The surface we are looking at belongs to MraZ, a bacterial transcriptional regulator. The patch covered by the binder ran from an exposed loop, flanked by arginines, across helices rich in aromatic and aliphatic side chains. The binder was a 63-residue miniprotein with three helices.

Here is the target sequence: MRKQTSARVLHLRGGRKWEIGTPFTAAQVTVTGAVAECCTDALVPSVSGFKGQETYSVDAKGRVNIPAKMRRVLAPEAQDTFVLTRGTDRCIVAYPLNEWRRYEERFAQLNQYDEKQRFFLRMILSWCEEVELDPQQRIAIPRRLLEFAGIEGKVTIVGMMDHLELWNPDEFVRYLESFGDSYEQVASAVMK

And here is the starting binder: QPPRSWPGDEDLFVIAYMTLIFLEDLSLEEQLEYLRNAAKRNGFDLEGEMFKEALEEVVKQRQ

A model of the two together, with the target as the first chain:
């Protein structure tokens, strides 16, 4: 049963209940992006705990500062290194190195002779870039990933517990608006 | 201008496996709904054979 108590449940105010099997189309759209506040009695010492959002400028070389509040929860085992790759949406995901290594174990279990699993591995791993925080606490985002996410002069950095998401700010607003309901209505539906 | 859709239908399997691996704590029903919503947001054809195959892949891997 522990695998069904995902820490990635929507953390919306008003309640945490999700009615599995209920056709809440608008509520179902937001499952992956939420901060996990609804599990307040859980102990989470091993997860980085990235939260919040900030919008920063991206310089001409693709460098962006990582918010101090997010750097402070970065585990020493991450070695000040993020692994960047494509998200499930048009965004960049940035996992601390220690968090990424846990998912690499799952990648190693995939069957590379299965066409779909091989294609997935090729797409994710060929886009992966390890980037280290520089002395000014910035990461250099590869141009290829910036182009994929449509990021130009500004980036919205979103905390997602064990990773960061990097978005074009306008696309992030569109993503939030794509649910057809207000944030408060979606929160009520999911967190009951 | 930011792109609003994935490069091709094969990227549905990328989304499916990302869902299976990075959202493994979700129930099967929640993963299927996530995949549907991600596909819709990114402009994939929800009536197409590739989307149906992506859903079936998630079901197969969870069994």

Nothing here was measured: the structures were predicted, and each change in binding came from a computational model's assessment of those interfaces.

At the outset, the binder's first helix lay against the target's hydrophobic side chains, its N-terminal loop and second helix met the target loop around Thr88, and its third helix reached target Lys116. Each mutant was built on the best design so far, which I'll call the template. Substitutions always refer to the binder, and they came in pairs, so keep both in mind as you guess each result.

We began with p.Phe13Gln/p.Glu24Gly. Phe13, in the first helix, rested against target Lys116, and Glu24, in the following loop, formed a salt bridge with target Arg106. The predicted effect was neutral, so the template stayed. Gln13 still lay against that lysine, and although Gly24 only grazed the arginine, binder Asp25 took over the salt bridge in a shifted pose. The neighbouring acid may have covered the loss.

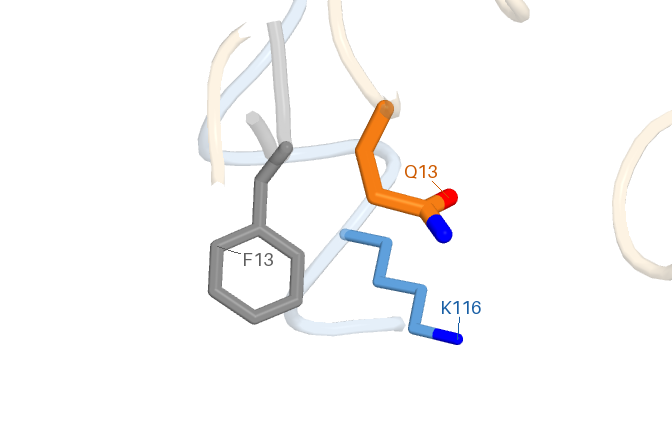
Here is p.Phe13Gln beside target Lys116, with the old side chain in gray, the new one in orange and the target in blue. Only one of the repeated predictions is pictured each time, with dashes for its possible hydrogen bonds; some don't hold up in repeat predictions, and the text doesn't count them.

Next came p.Met18His/p.Asn37Asp. Met18 reached from the first helix to target Gly87, Thr88, Phe120 and Ile124, while Asn37, in the second helix, had no lasting contact. Again the predicted effect was neutral. Of the methionine's partners, His18 kept only Thr88, but the binder shifted and its Ile21 gained target Leu110, which perhaps compensated.

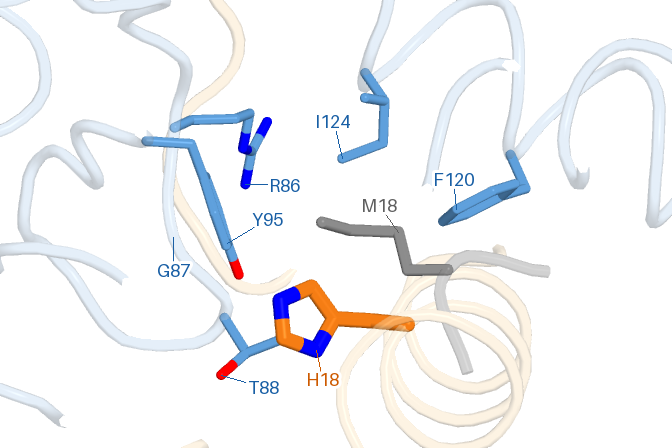
The p.Met18His substitution is shown among target Arg86, Gly87, Thr88, Tyr95, Phe120 and Ile124.

In p.Glu33Asp/p.Lys60Tyr, the second-helix glutamate had no regular partner, and the third-helix lysine just brushed target Asp114. This made essentially no predicted difference. Neither new residue engaged the target, suggesting that both positions were peripheral. The pose did move, and binder Trp6 lost its contacts with target Thr88 at no evident cost.

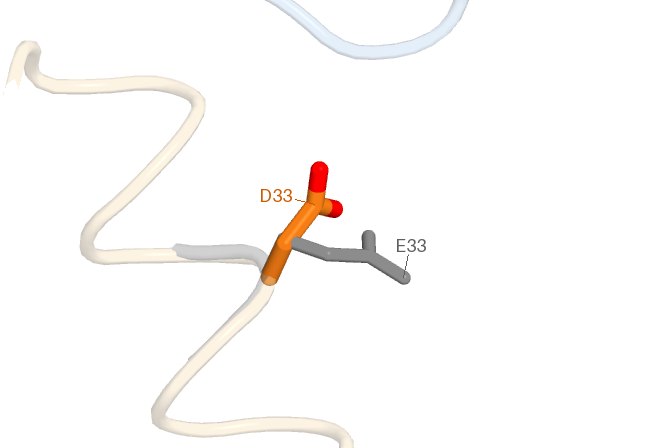
For p.Glu33Asp, the old binder is laid onto the new pose, with no target residue near enough to draw.

Then we had p.Trp6Ser/p.Met18Leu. Trp6, in the N-terminal loop, lay against target Arg86, Gly87, Thr88 and Phe148 and hydrogen-bonded to the Thr88 backbone. Met18 linked that same target loop with Phe120 and Ile124. The predicted effect was negative, and the mutant could not be placed reliably. Since position 18 had tolerated histidine, losing the broad indole ring was the likelier cause, though branched leucine might also have fitted poorly.

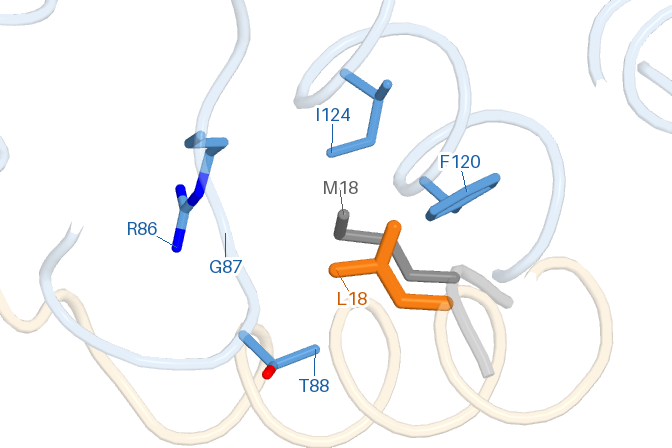
Target Arg86, Gly87, Thr88, Phe120 and Ile124 surround p.Met18Leu.

Consider p.Ile21Leu/p.Arg41Glu. Ile21, in the first helix, nestled among target Tyr103, Arg106, Phe107 and Phe120. Arg41, in the second, made a salt bridge with target Asp89 and leaned on target Tyr175. This pair had a negative predicted effect and left no trustworthy pose. Putting an acid opposite an aspartate plausibly turned attraction into repulsion, but leucine's different shape could have contributed too.

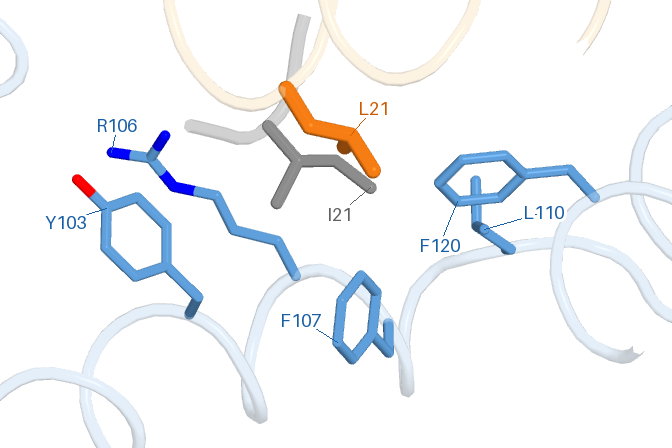
This view shows p.Ile21Leu with target Tyr103, Arg106, Phe107, Leu110 and Phe120.

The mutant p.Ser5Trp/p.Met18His changed a loop serine that skimmed target Arg90, along with the methionine lying between target Thr88 and Phe120. Its predicted effect was neutral. Trp5 spread over target Asp89, Arg90 and Phe148, while His18 again held only target Thr88. The earlier histidine mutant had fared the same, so the added tryptophan surface apparently bought little.

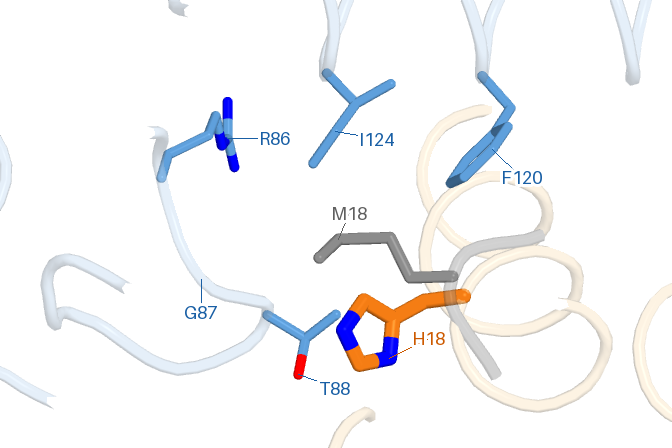
Here p.Met18His appears with target Arg86, Gly87, Thr88, Phe120 and Ile124.

With p.Phe13Tyr/p.Ala38Val, the residues replaced were the phenylalanine against target Lys116 and a second-helix alanine with no stable contact. The predicted effect was positive, and this mutant became the template. Tyr13 kept the lysine contact, and Val38 now reached target Thr88. As the pose adjusted, binder Arg4 gained a backbone hydrogen bond to target Arg90, while binder Trp6 lost its bond to the target backbone. Valine's extra methyl groups may have filled a gap, although I can't separate their contribution from the tyrosine's.

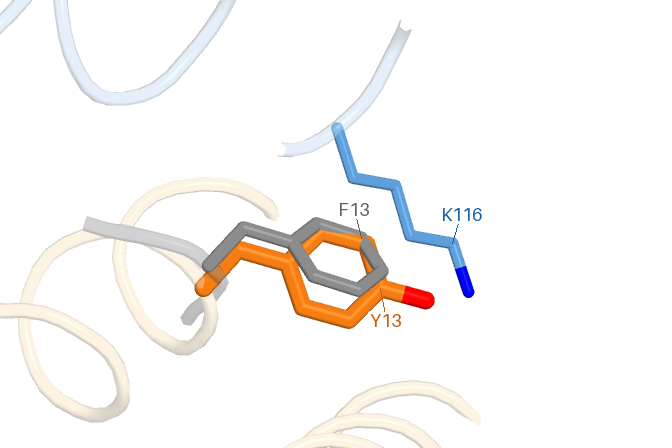
The p.Phe13Tyr substitution is drawn next to target Lys116.

On that template came p.Phe22Leu/p.Glu24Met. Phe22, near the end of the first helix, sat in an aromatic pocket formed by target Tyr95, Trp100, Tyr103 and Phe107, and Glu24 paired with target Arg106. Here the predicted effect was negative, with no dependable pose. Position 24 had already accepted glycine, so suspicion fell mainly on Leu22, which was smaller and had no ring to offer those aromatic neighbours.

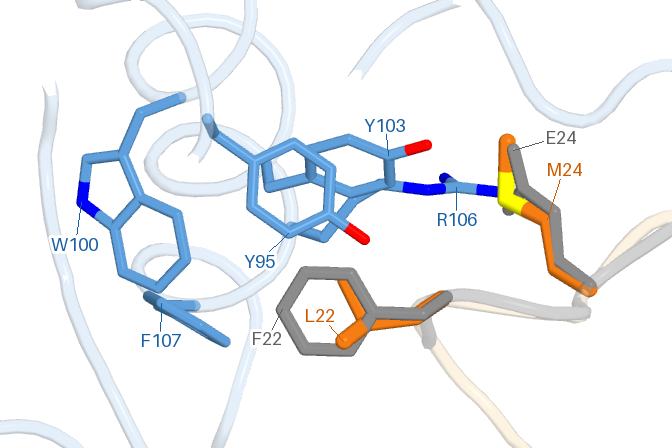
The p.Phe22Leu/p.Glu24Met mutant is overlaid on the earlier pose, with target Tyr95, Trp100, Tyr103, Arg106 and Phe107.

What about p.Arg4Gln/p.Glu30Lys? Besides its backbone bond to target Arg90, the loop residue Arg4 touched target Glu147 and Phe148 and hydrogen-bonded to the Glu147 backbone. Glu30, in the second helix, scarcely reached target Ala189. The predicted effect came out neutral, leaving the template in place. Gln4 let go of the target, while Lys30 settled against that alanine. Either the changes offset each other, or the arginine's contacts were worth less than they appeared.

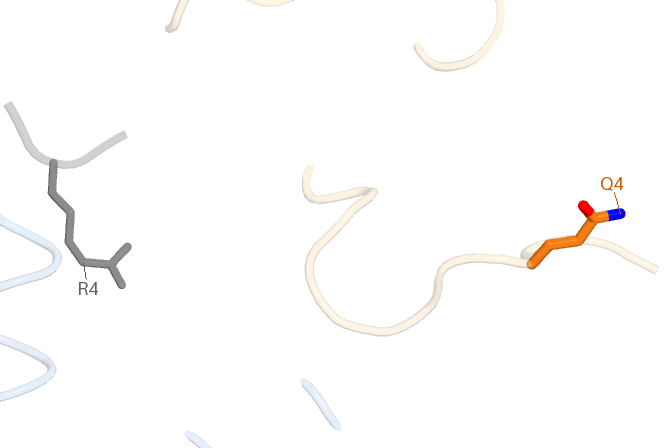
The old binder is superimposed on the new pose at p.Arg4Gln, where no target residue is close enough to show.

In p.Val14Ser/p.Arg41Ala, the first-helix valine had been tucked against target Phe119, Phe120 and Met123, and the arginine had held target Asp89 and Tyr175. The predicted effect was negative, and no convincing complex emerged. A small hydroxyl side chain would suit that greasy patch poorly, and alanine could not form a salt bridge, so either substitution might have been responsible.

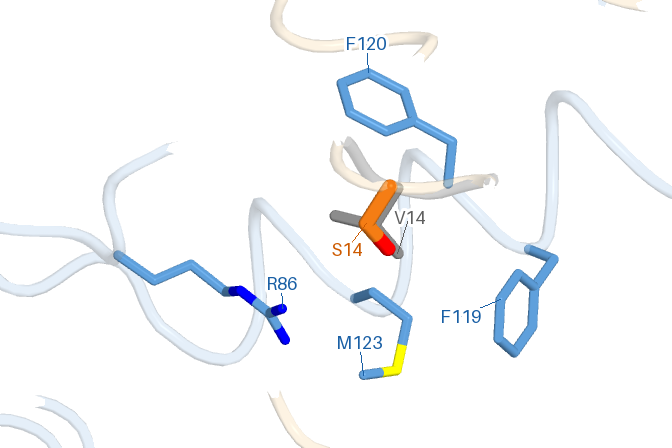
Placed on the earlier pose, p.Val14Ser is seen with target Arg86, Phe119, Phe120 and Met123.

The pair p.Tyr17Ile/p.Glu57Trp followed. Tyr17, in the first helix, lay on target Gln117 and Phe120. Glu57, in the third, formed a salt bridge with target Lys116 while sitting near the like charge of target Asp114. The predicted effect was strongly negative, and the binder's position became uncertain. Isoleucine may have lacked the tyrosine's reach and flat face, and tryptophan put bulk where a charge pair had been.

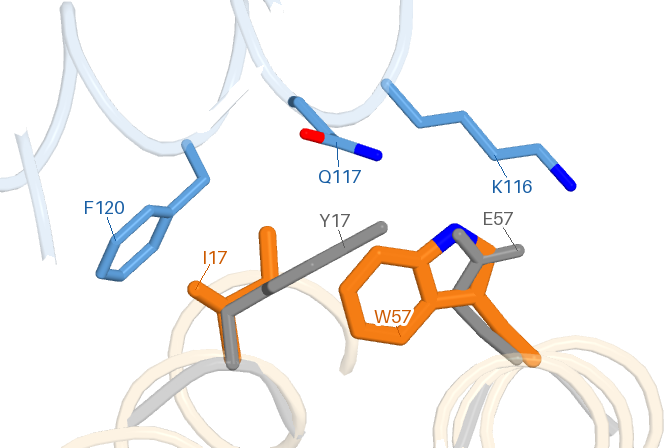
Target Lys116, Gln117 and Phe120 are drawn around p.Tyr17Ile/p.Glu57Trp, laid onto the earlier pose.

Now take p.Leu23Arg/p.Glu24Asp. Leu23 ended the first helix without any persistent target contact, and Glu24 was the partner of target Arg106. The predicted effect was neutral, and the mutant was not kept. Asp24 preserved the salt bridge, and Arg23 found no steady partner, which probably explains the tolerance. Elsewhere, binder Arg4 traded its bond to target Arg90 for a salt bridge with target Glu171.

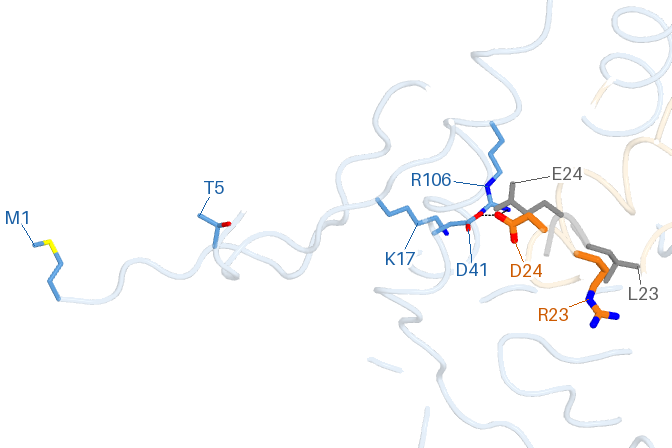
This close-up shows p.Leu23Arg/p.Glu24Asp with target Met1, Thr5, Lys17, Asp41 and Arg106.

In p.Ser5Ala/p.Glu30Tyr, both old residues made only glancing contact, the serine with target Arg90 and the glutamate with target Ala189. Together the substitutions had a positive predicted effect, and both were carried forward. Ala5 fitted against target Arg90 and Phe148, whereas Tyr30 had no consistent partner. In the shifted pose, binder Trp6 regained its hydrogen bond to the target Thr88 backbone but stopped packing against that residue. Binder Asp11 lost its salt bridge with target Arg86, and binder Arg4 its bond to target Arg90. The N-terminal loop may have seated better, but such mixed changes don't clearly explain the gain.

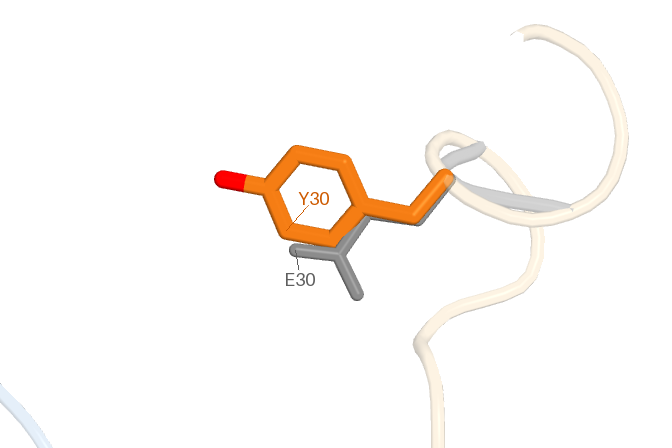
At p.Glu30Tyr, shown with the old binder laid onto the new pose, no target residue lies within drawing distance.

From there came p.Glu10Val/p.Gln61Ser. Glu10, early in the first helix, lay along target Phe119, and Gln61, in the third, lightly touched target Gln117. A large negative effect was predicted, with no reliable pose to inspect. Valine is short, branched close to the backbone and less comfortable in helices, so it may have disturbed both the contact and the helix. A role for Ser61 could not be excluded.

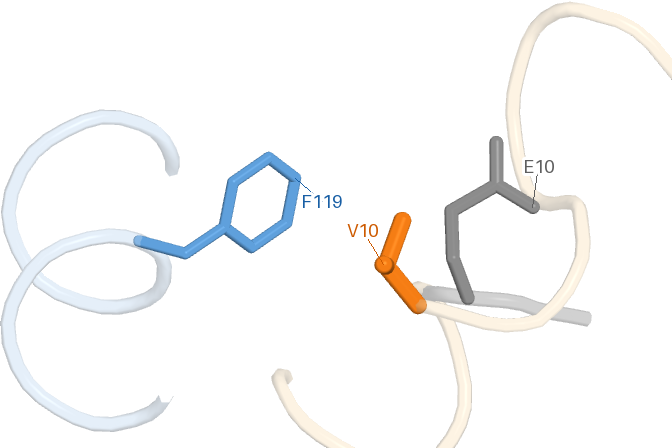
The p.Glu10Val substitution is pictured with target Phe119.

With p.Met18Asp/p.Arg41Phe, we returned to the methionine, then touching target Gly87, Thr88 and Phe120, and the arginine that met target Asp89 and Tyr175. The predicted effect was strongly negative, and the model could not settle on a placement. Burying a carboxylate beside a phenylalanine would probably cost more than accommodating histidine, which can remain uncharged. Phe41, meanwhile, had no charge to offer the target aspartate.

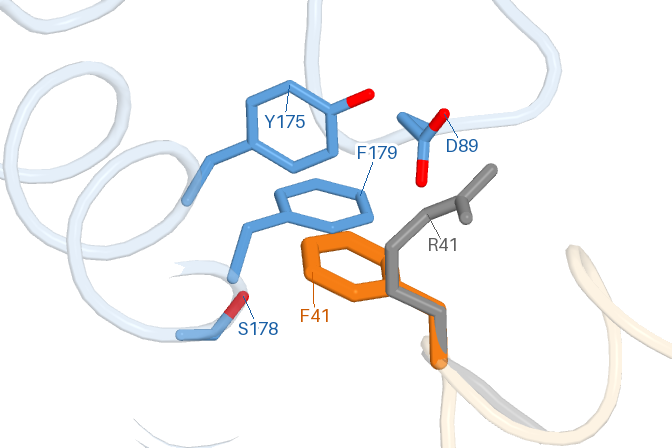
Overlaid on the earlier pose, p.Arg41Phe appears with target Asp89, Tyr175, Ser178 and Phe179.

Next was p.Pro2Ser/p.Glu10Arg. Pro2, in the N-terminal loop, made faint contact with target Glu171 and Arg174, and Glu10 rested on target Phe119. The predicted effect was strongly positive, making this the new template. Ser2 hydrogen-bonded to both Glu171 and Arg174, and Arg10 kept the phenylalanine contact. The binder shifted, its Trp6 leaving target Phe148 and gaining target Thr88 and Met123, while its Glu57 lost the salt bridge with target Lys116. Serine offers a hydroxyl and a backbone NH that proline lacks, and arginine, unlike valine, is long and favors helices. Either substitution, or both, could have produced the gain.

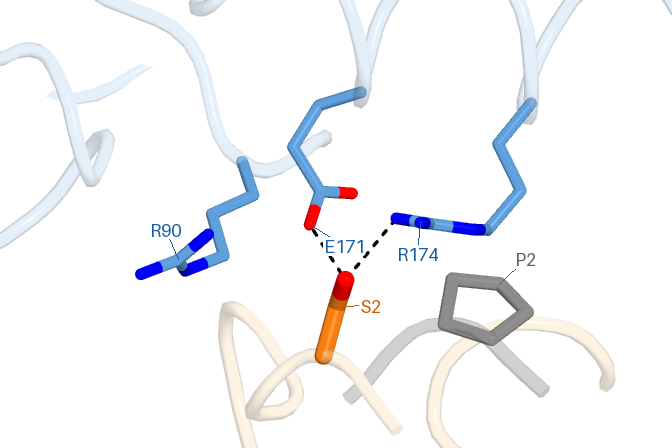
Here is p.Pro2Ser with target Arg90, Glu171 and Arg174.

The mutant p.Asp11Met/p.Ile21Tyr altered the first helix twice. Asp11 by then only brushed target Phe119, while Ile21 sat against target Arg106, Phe107, Leu110 and Phe120. Its predicted effect was negative, and by a wide margin. Met11 packed against target Phe119 and Met123, and Tyr21 made a backbone hydrogen bond to target Arg106 but no longer touched target Phe120. Farther away, binder Ser2 lost its bond to target Arg174, and binder Trp6 lost target Ile124. Added bulk may have nudged the binder out of register, though the contacts alone hardly account for so large a drop.

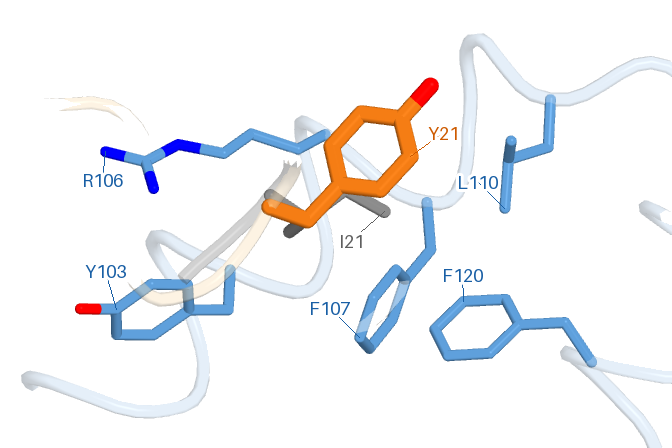
Target Tyr103, Arg106, Phe107, Leu110 and Phe120 frame p.Ile21Tyr.

Then came p.Phe22Val/p.Ser27Ala. Phe22 still occupied the pocket of target Tyr95, Trp100, Tyr103 and Phe107, and Ser27, in a loop, had no sustained contact. The predicted effect was strongly negative, and no credible pose remained. As with leucine earlier, the likeliest reading was that a smaller aliphatic side chain could not stand in for the ring.

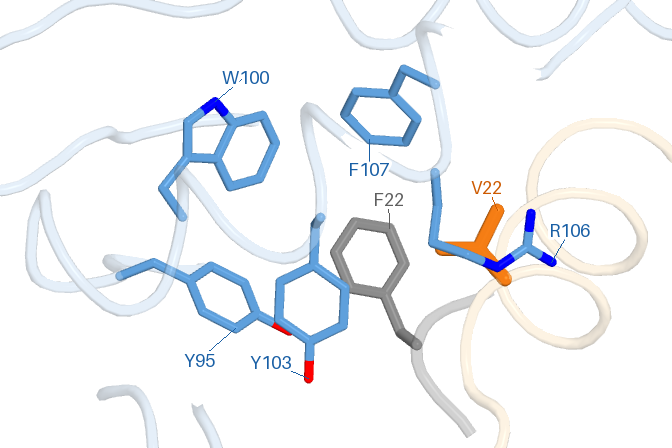
The p.Phe22Val substitution is laid onto the earlier pose among target Tyr95, Trp100, Tyr103, Arg106 and Phe107.

The best design overall therefore carried p.Pro2Ser/p.Ser5Ala/p.Glu10Arg/p.Phe13Tyr/p.Glu30Tyr/p.Ala38Val. It was predicted to be far better than the start, and its interface was modelled with confidence.

Its sequence was: QSPRAWPGDRDLYVIAYMTLIFLEDLSLEYQLEYLRNVAKRNGFDLEGEMFKEALEEVVKQRQ

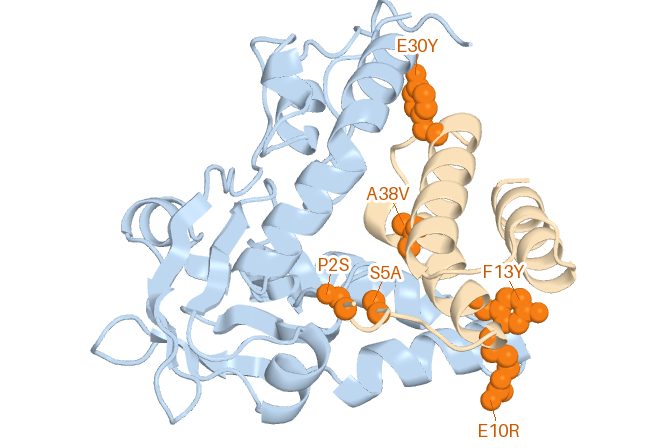
The whole final complex shows the target in pale blue and the binder in pale orange, with side chains that differ from the start as orange spheres.

So what did this surface want from a binder? The predictions favored a first helix with well-fitted hydrophobic side chains: an aromatic ring at binder position 22 for the pocket around target Trp100, isoleucine at 21 against target Phe107 and Phe120, tyrosine at 17 beside target Gln117, and valine at 14 on target Phe119 and Met123. Around target Thr88 and Asp89, they favored the binder's large Trp6 and positively charged Arg41. Every mutant that replaced one of these residues fared worse, although each also carried a second substitution.

The predicted gains came around that core. They favored a small hydrogen-bonding residue at binder position 2, facing target Glu171 and Arg174, and compact nonpolar residues at 5 and 38 against the target loop. These arrived together with binder Arg10, Tyr30 and Tyr13, respectively, so the credit remained shared. Binder positions 4, 23, 33, 37 and 60 tolerated the changes tried, as did 24 with glycine or aspartate and 18 with histidine.

What the predictions argued against was shrinking the binder's aromatic anchors, removing the positive charge opposite target Asp89, and putting serine at 14, an acid at 18, valine at 10 or extra bulk at 11 and 21 together. They favored keeping the hydrophobic core as it was and refining the fit around its rim.